# Mutating a minibinder against a CheW-like domain-containing protein

The target was a CheW-like domain-containing protein from Gammaproteobacteria.

Target sequence: MNQKFFNKFCTIERELSEEKGPFKLFALIELEEVPGQWDVVMSSKALPDRDMKTLRFVVNKIYAIVNQKEIVNVSRVIVLDVNEPFVIEIEKFLSRMHNPKEIFNCEIDELKIKQAHIIVSPVKDDAKILVNATTFNELVNRINQLENQHALQG

Starting binder sequence: PRPAFAFRILPVEVPDASEEGHRRAYRAFLEALPPDFEVVEAELKPQIIGGRTHIVVHAFDRRKDVQ

Predicted starting complex, target first:
Amino acid sequence: MNQKFFNKFCTIERELSEEKGPFKLFALIELEEVPGQWDVVMSSKALPDRDMKTLRFVVNKIYAIVNQKEIVNVSRVIVLDVNEPFVIEIEKFLSRMHNPKEIFNCEIDELKIKQAHIIVSPVKDDAKILVNATTFNELVNRINQLENQHALQG
Amino acid sequence: PRPAFAFRILPVEVPDASEEGHRRAYRAFLEALPPDFEVVEAELKPQIIGGRTHIVVHAFDRRKDVQ
Repeated sequence: MNQKFFNKFCTIERELSEEKGPFKLFALIELEEVPGQWDVVMSSKALPDRDMKTLRFVVNKIYAIVNQKEIVNVSRVIVLDVNEPFVIEIEKFLSRMHNPKEIFNCEIDELKIKQAHIIVSPVKDDAKILVNATTFNELVNRINQLENQHALQG
Repeated sequence: PRPAFAFRILPVEVPDASEEGHRRAYRAFLEALPPDFEVVEAELKPQIIGGRTHIVVHAFDRRKDVQ
């Protein structure tokens, strides 16, 4: 996939999430049956599925950033409820695969996926875990320091 | 996913690359289109996709069903 095209959808995701709230899923998916084109699939508690106003809003954001030559690489723009079977199944798959940013030649919810790029994963971010561990170690060190001070006084 | 409710970018192959050929292809496409589709824009200028001439239709697919 063209890197400039991909980066534009990262920008679209960021602008949408800043305006409406975080996504559970935001991905570009190439289905085996529609080679060479990408489904833009998103899911958020803030974006109702099957809602024309929501879909128009999202599409307008895409058109503001993606030009006419690039838009033909998109097949569909889809807003899914957070409880849709596809969203649940892709989360399970990504969790089993240790949260990759790209997946290939797999079947999720009976859909044969040739390739997908995961811009926002429903699986917890490993970078958040590392930051939390660093913060936790700092807290533990401060507690130990305070306990040593107390023991020396006591 | 296979939900019907989506925005679609629909390339339609045009066998006759003339301007009138593009218009005929567009009219035929619209006549075959289910009523649940709302066409927003059609790019009637020729686009070459996979070595073949296309028009590109931008439409909301409002069908509520499906798998």

All structures and binding outcomes here were computed, not measured.

## F7M/R8K/E38D/D65E

With F7M/R8K/E38D/D65E, predicted binding was much weaker than for the starting design, which served as the parent. The parent's F7, on its first strand, lay against target L55, V59, Y63 and V77. Its R8 touched target R76, E38 formed a salt bridge with target R56, and D65 grazed target R50. The mutant could not be placed reliably, and no single mutation could be blamed.

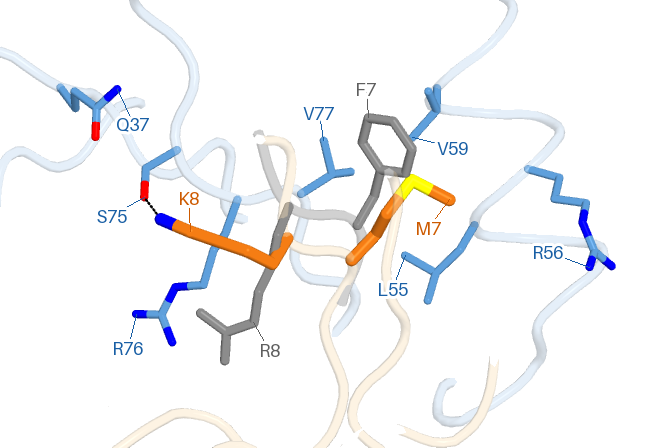
F7M and R8K near target L55, V59, R76 and V77, with old side chains in gray, new ones in orange and target residues in blue. In every panel, a dashed line is a polar contact in that particular model; the discussion ignores those that don't recur across predictions.

## F7V

F7V alone was expected to hurt badly. Besides contacting a hydrophobic patch, binder F7 shared a backbone hydrogen bond with target V77. Valine could in principle keep that bond, yet no convincing complex emerged, suggesting that the large side chain mattered.

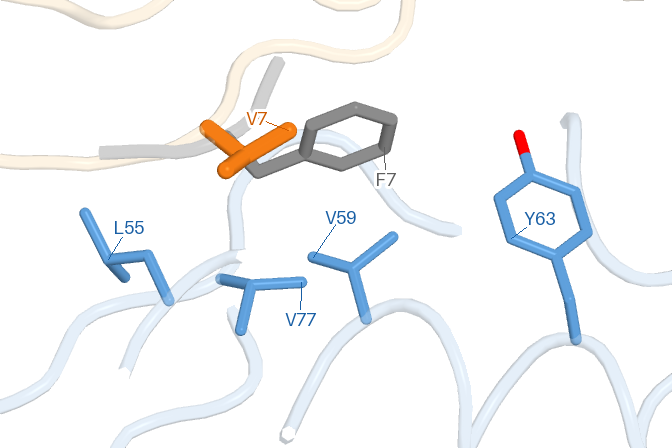
F7V beside target L55, V59, Y63 and V77.

## F60S

F60S was predicted to be strongly deleterious. From the binder's third strand, F60 rested on target M52, L55 and R56, whereas the mutant had no dependable binding mode. Small, polar serine probably could not cover that largely greasy surface.

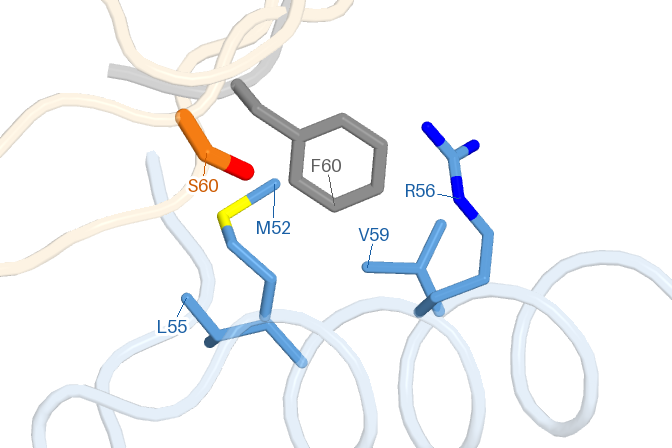
F60S with target M52, L55, R56 and V59.

## F7I

Predicted binding was far weaker with F7I, and the binder's position became uncertain. Isoleucine is hydrophobic and suits strands, but it apparently could not replace a flat ring reaching across target L55, V59, Y63 and V77.

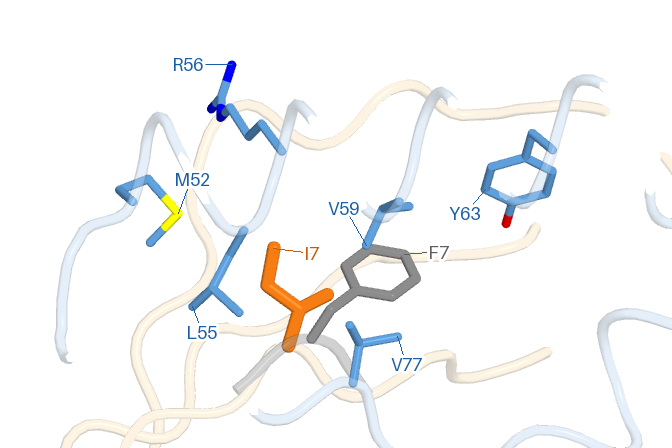
F7I among target L55, V59, Y63 and V77.

## A6D/F7V/E41T/D65Q

The A6D/F7V/E41T/D65Q mutant was expected to bind much more weakly, and its contacts could not be assigned. In the parent, A6, E41 and D65 only brushed the target. F7V had been damaging alone and could have accounted for the loss.

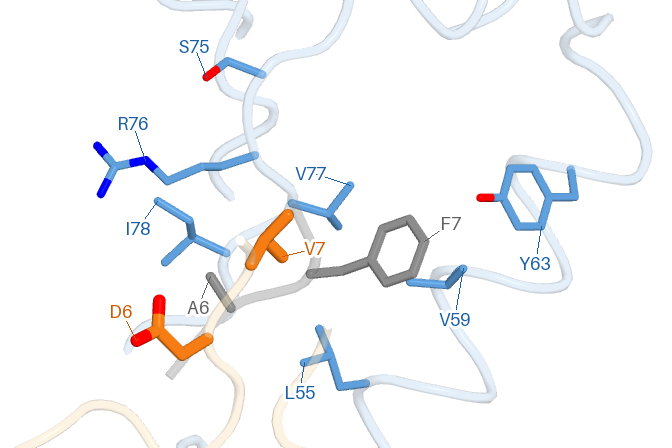
F7V and A6D, overlaid on the parent's pose, near target L55, Y63, V77 and I78.

## P1Y/E38I/H58L/F60Y

Together, P1Y/E38I/H58L/F60Y were predicted to be highly deleterious. Binder P1 had touched target L80, and binder H58 had hydrogen-bonded to target Y63. Leucine cannot make that bond, nor can isoleucine keep the salt bridge to target R56, while F60Y added a hydroxyl at a mostly nonpolar contact. Without a trustworthy complex, these remained only possible causes.

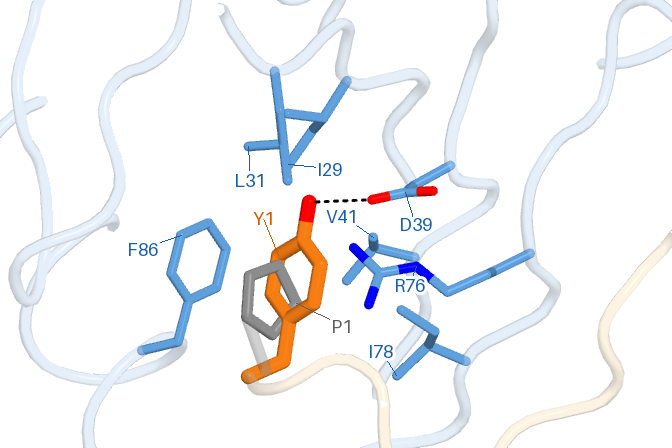
P1Y near target V41, R76, I78 and F86.

## R2H/F5L/F7I/R8L

R2H/F5L/F7I/R8L sharply weakened predicted binding and left no clear docking arrangement. Binder R2 had been peripheral, while F5 had leaned on target R50, D51, M52 and L55. Since F7I was already harmful alone, the result said little about the other mutations.

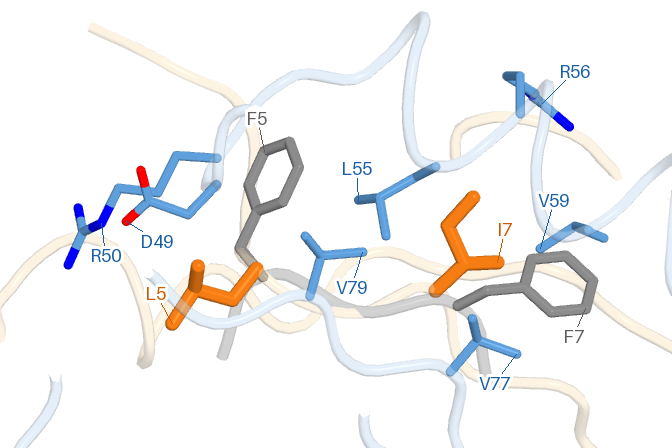
F7I and F5L with target R50, L55, V59 and V77.

## R2D/A6R/F60N/R63A

The combination R2D/A6R/F60N/R63A was expected to hurt greatly. Of these binder positions, only F60 had made substantial contact. Replacing its ring with a polar group, as in F60S, was a plausible cause, though the modelled complex was too uncertain to tell.

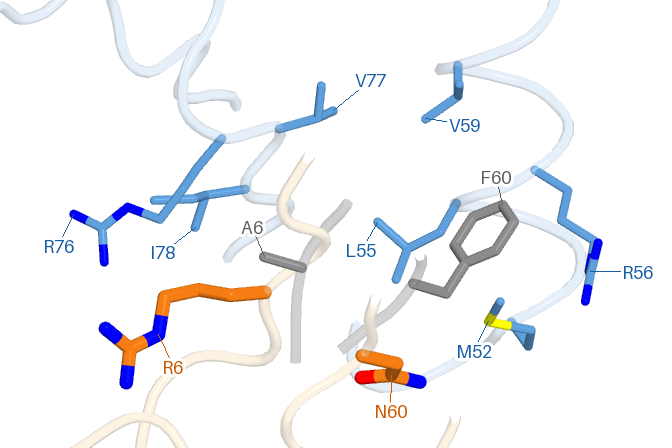
A6R and F60N near target M52, L55, R56 and V77.

## F5M/F7K/E41I/V56M

For F5M/F7K/E41I/V56M, predicted binding was far weaker, with no reliable placement. The binder lost two aromatic rings, and its V56, which had touched target V72, grew longer. Lysine at position 7 seemed especially ill-suited, because burying a charge against hydrophobic residues is costly, but it was not tested alone.

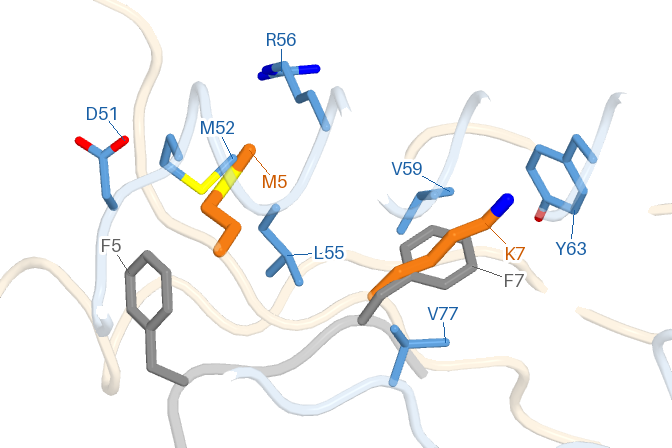
F7K and F5M, overlaid on the parent's pose, beside target M52, L55, V59 and Y63.

## F7L

F7L was predicted to be severely deleterious. Like valine and isoleucine, leucine gave no credible complex. The target patch around V59, Y63 and V77 thus appeared to need phenylalanine's size or aromatic shape as well as its hydrophobicity.

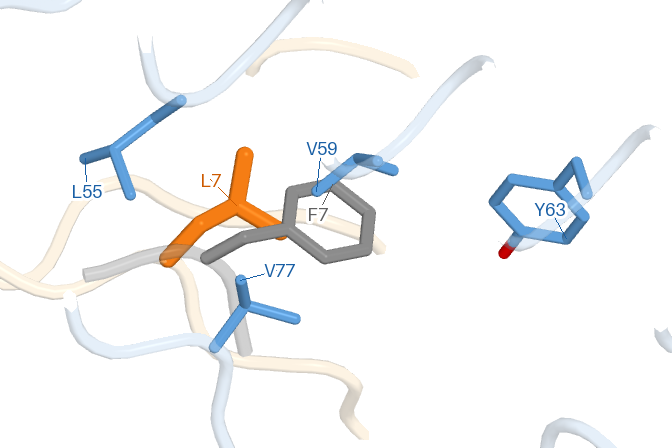
F7L facing target L55, V59, Y63 and V77.

## F7L/R8I/E38D/E43R

Much weaker binding was predicted for F7L/R8I/E38D/E43R, whose interface remained undefined. E38D shortened the binder's salt-bridging side chain, and E43R reversed a charge that had skimmed target Q68. F7L alone, however, was enough to cause a large loss.

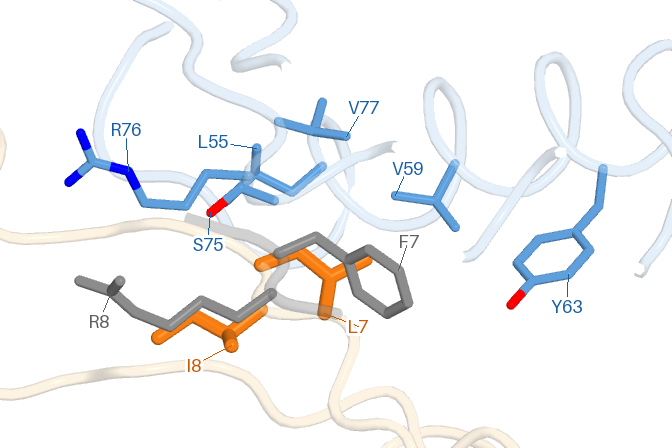
F7L and R8I with target V59, Y63, R76 and V77.

## R8A

R8A was expected to hurt considerably. Binder R8 lay against target R76, so alanine might have relieved repulsion between two positive charges. Instead, the mutant could not be docked with confidence. Arginines can stack despite their charge, and that packing may have outweighed the repulsion.

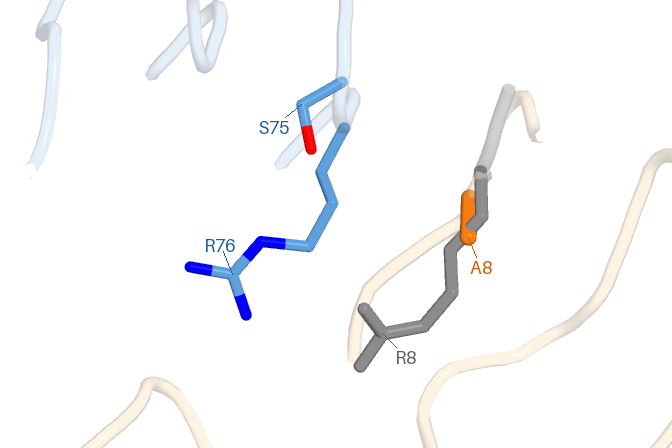
R8A next to target S75 and R76.

## R63K

R63K made predicted binding much stronger, and this mutant became the parent. On the binder's third strand, R63 had scarcely reached target R50, and the lysine made no consistent contact.

The interface shifted elsewhere. Binder E41 replaced E38 as the salt-bridge partner of target R56, binder V40 met target M52, and binder F60 reached target V59. Meanwhile, binder R62 left target M52, and binder K64 lost its backbone hydrogen bond to target R50. The sheet may have settled into a better fit, but the contacts did not explain how lysine prompted this.

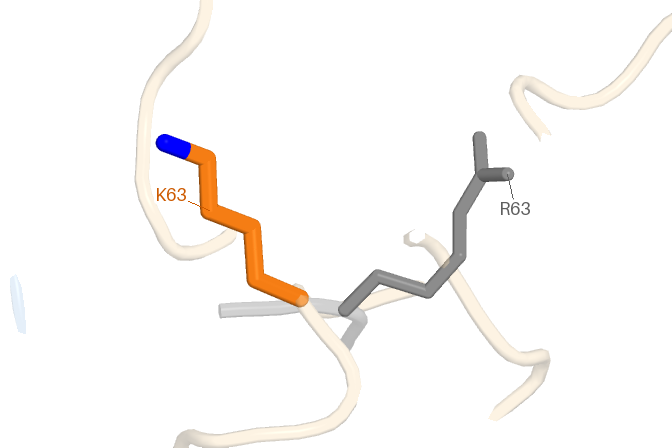
R63K, with no target residue near enough to be drawn.

## F60W

On the new parent, F60W was predicted to be neutral and was not kept. Tryptophan touched the same target residues as phenylalanine: M52, L55, R56 and V59. The site seemed to accept a larger aromatic ring without rewarding it.

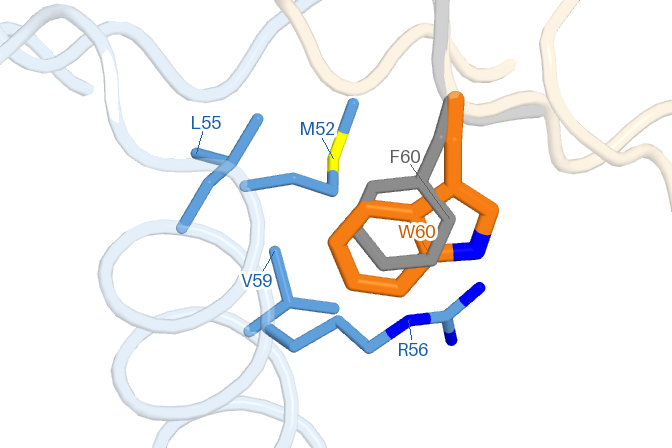
F60W against target M52, L55, R56 and V59.

## P1M/K45R/F60W/D61T

P1M/K45R/F60W/D61T was expected to help, and all four mutations were carried forward alongside R63K. Binder P1 had contacted target L80, F86 and L111. Methionine kept those contacts and added target V41 and I78, although the backbone hydrogen bond to target R76 disappeared.

Binder R45 only grazed target Y63, T61 stayed at the fringe of target M52, and W60 retained the old ring's partners. Elsewhere, binder F7 lost touch with target L55. Flexible methionine reaching further across a hydrophobic patch was the likeliest explanation for the gain, but no mutant isolated it.

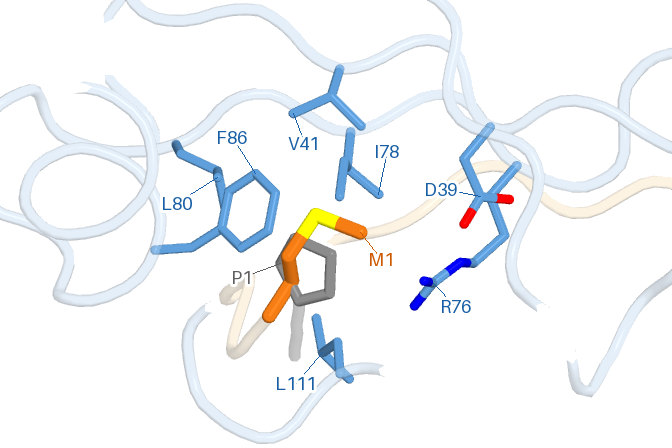
P1M among target V41, I78, L80, F86 and L111.

## Q47L/H54Y/H58F/W60F

Predicted binding was essentially unchanged by Q47L/H54Y/H58F/W60F, so the parent stayed. Binder L47 still touched target Q68 but lost glutamine's hydrogen bond to its backbone. Binder F58 likewise gave up the hydrogen bond to target Y63, while staying against that ring and reaching target I71.

Binder position 54 made no steady contact either way, and position 60 kept its partners. Binder F7 regained target L55, while binder I49 lost target V72. Added nonpolar contact may have offset the missing hydrogen bonds.

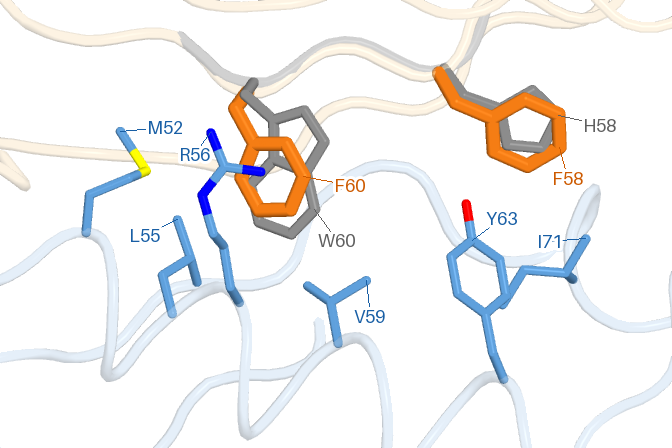
W60F and H58F with target M52, R56, Y63 and I71.

## The resulting design

The best design was P1M/K45R/F60W/D61T/R63K. It had a confidently modelled interface and much stronger predicted binding than the starting binder.

Final binder sequence: MRPAFAFRILPVEVPDASEEGHRRAYRAFLEALPPDFEVVEAELRPQIIGGRTHIVVHAWTRKKDVQ

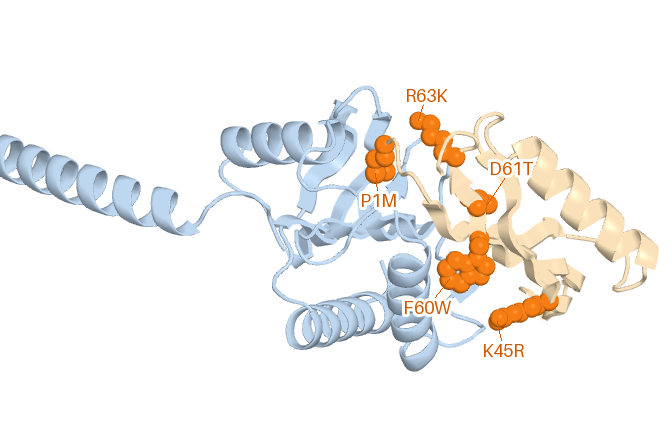
The final complex, with the target in pale blue, the binder in pale orange and side chains that differ from the start as orange spheres.

## What this target wants

The predictions favored a binder whose first strand paired with the backbone of target S75 and V77, through I9 and F7. They preferred phenylalanine at binder position 7, against target V59, Y63 and V77, and arginine over alanine at position 8, despite nearby target R76. At binder position 60, either phenylalanine or tryptophan covered target M52, L55, R56 and V59.

Around that core, the best model placed binder M1 on the hydrophobic patch around target L80, F5 against target M52, and E41 opposite target R56, though none was tested singly. Lysine was strongly favored over arginine at binder position 63, apparently through an indirect effect. The predictions argued against aliphatic replacements for binder F7, a small polar residue at position 60, and trimming R8 merely because it sat beside a like charge.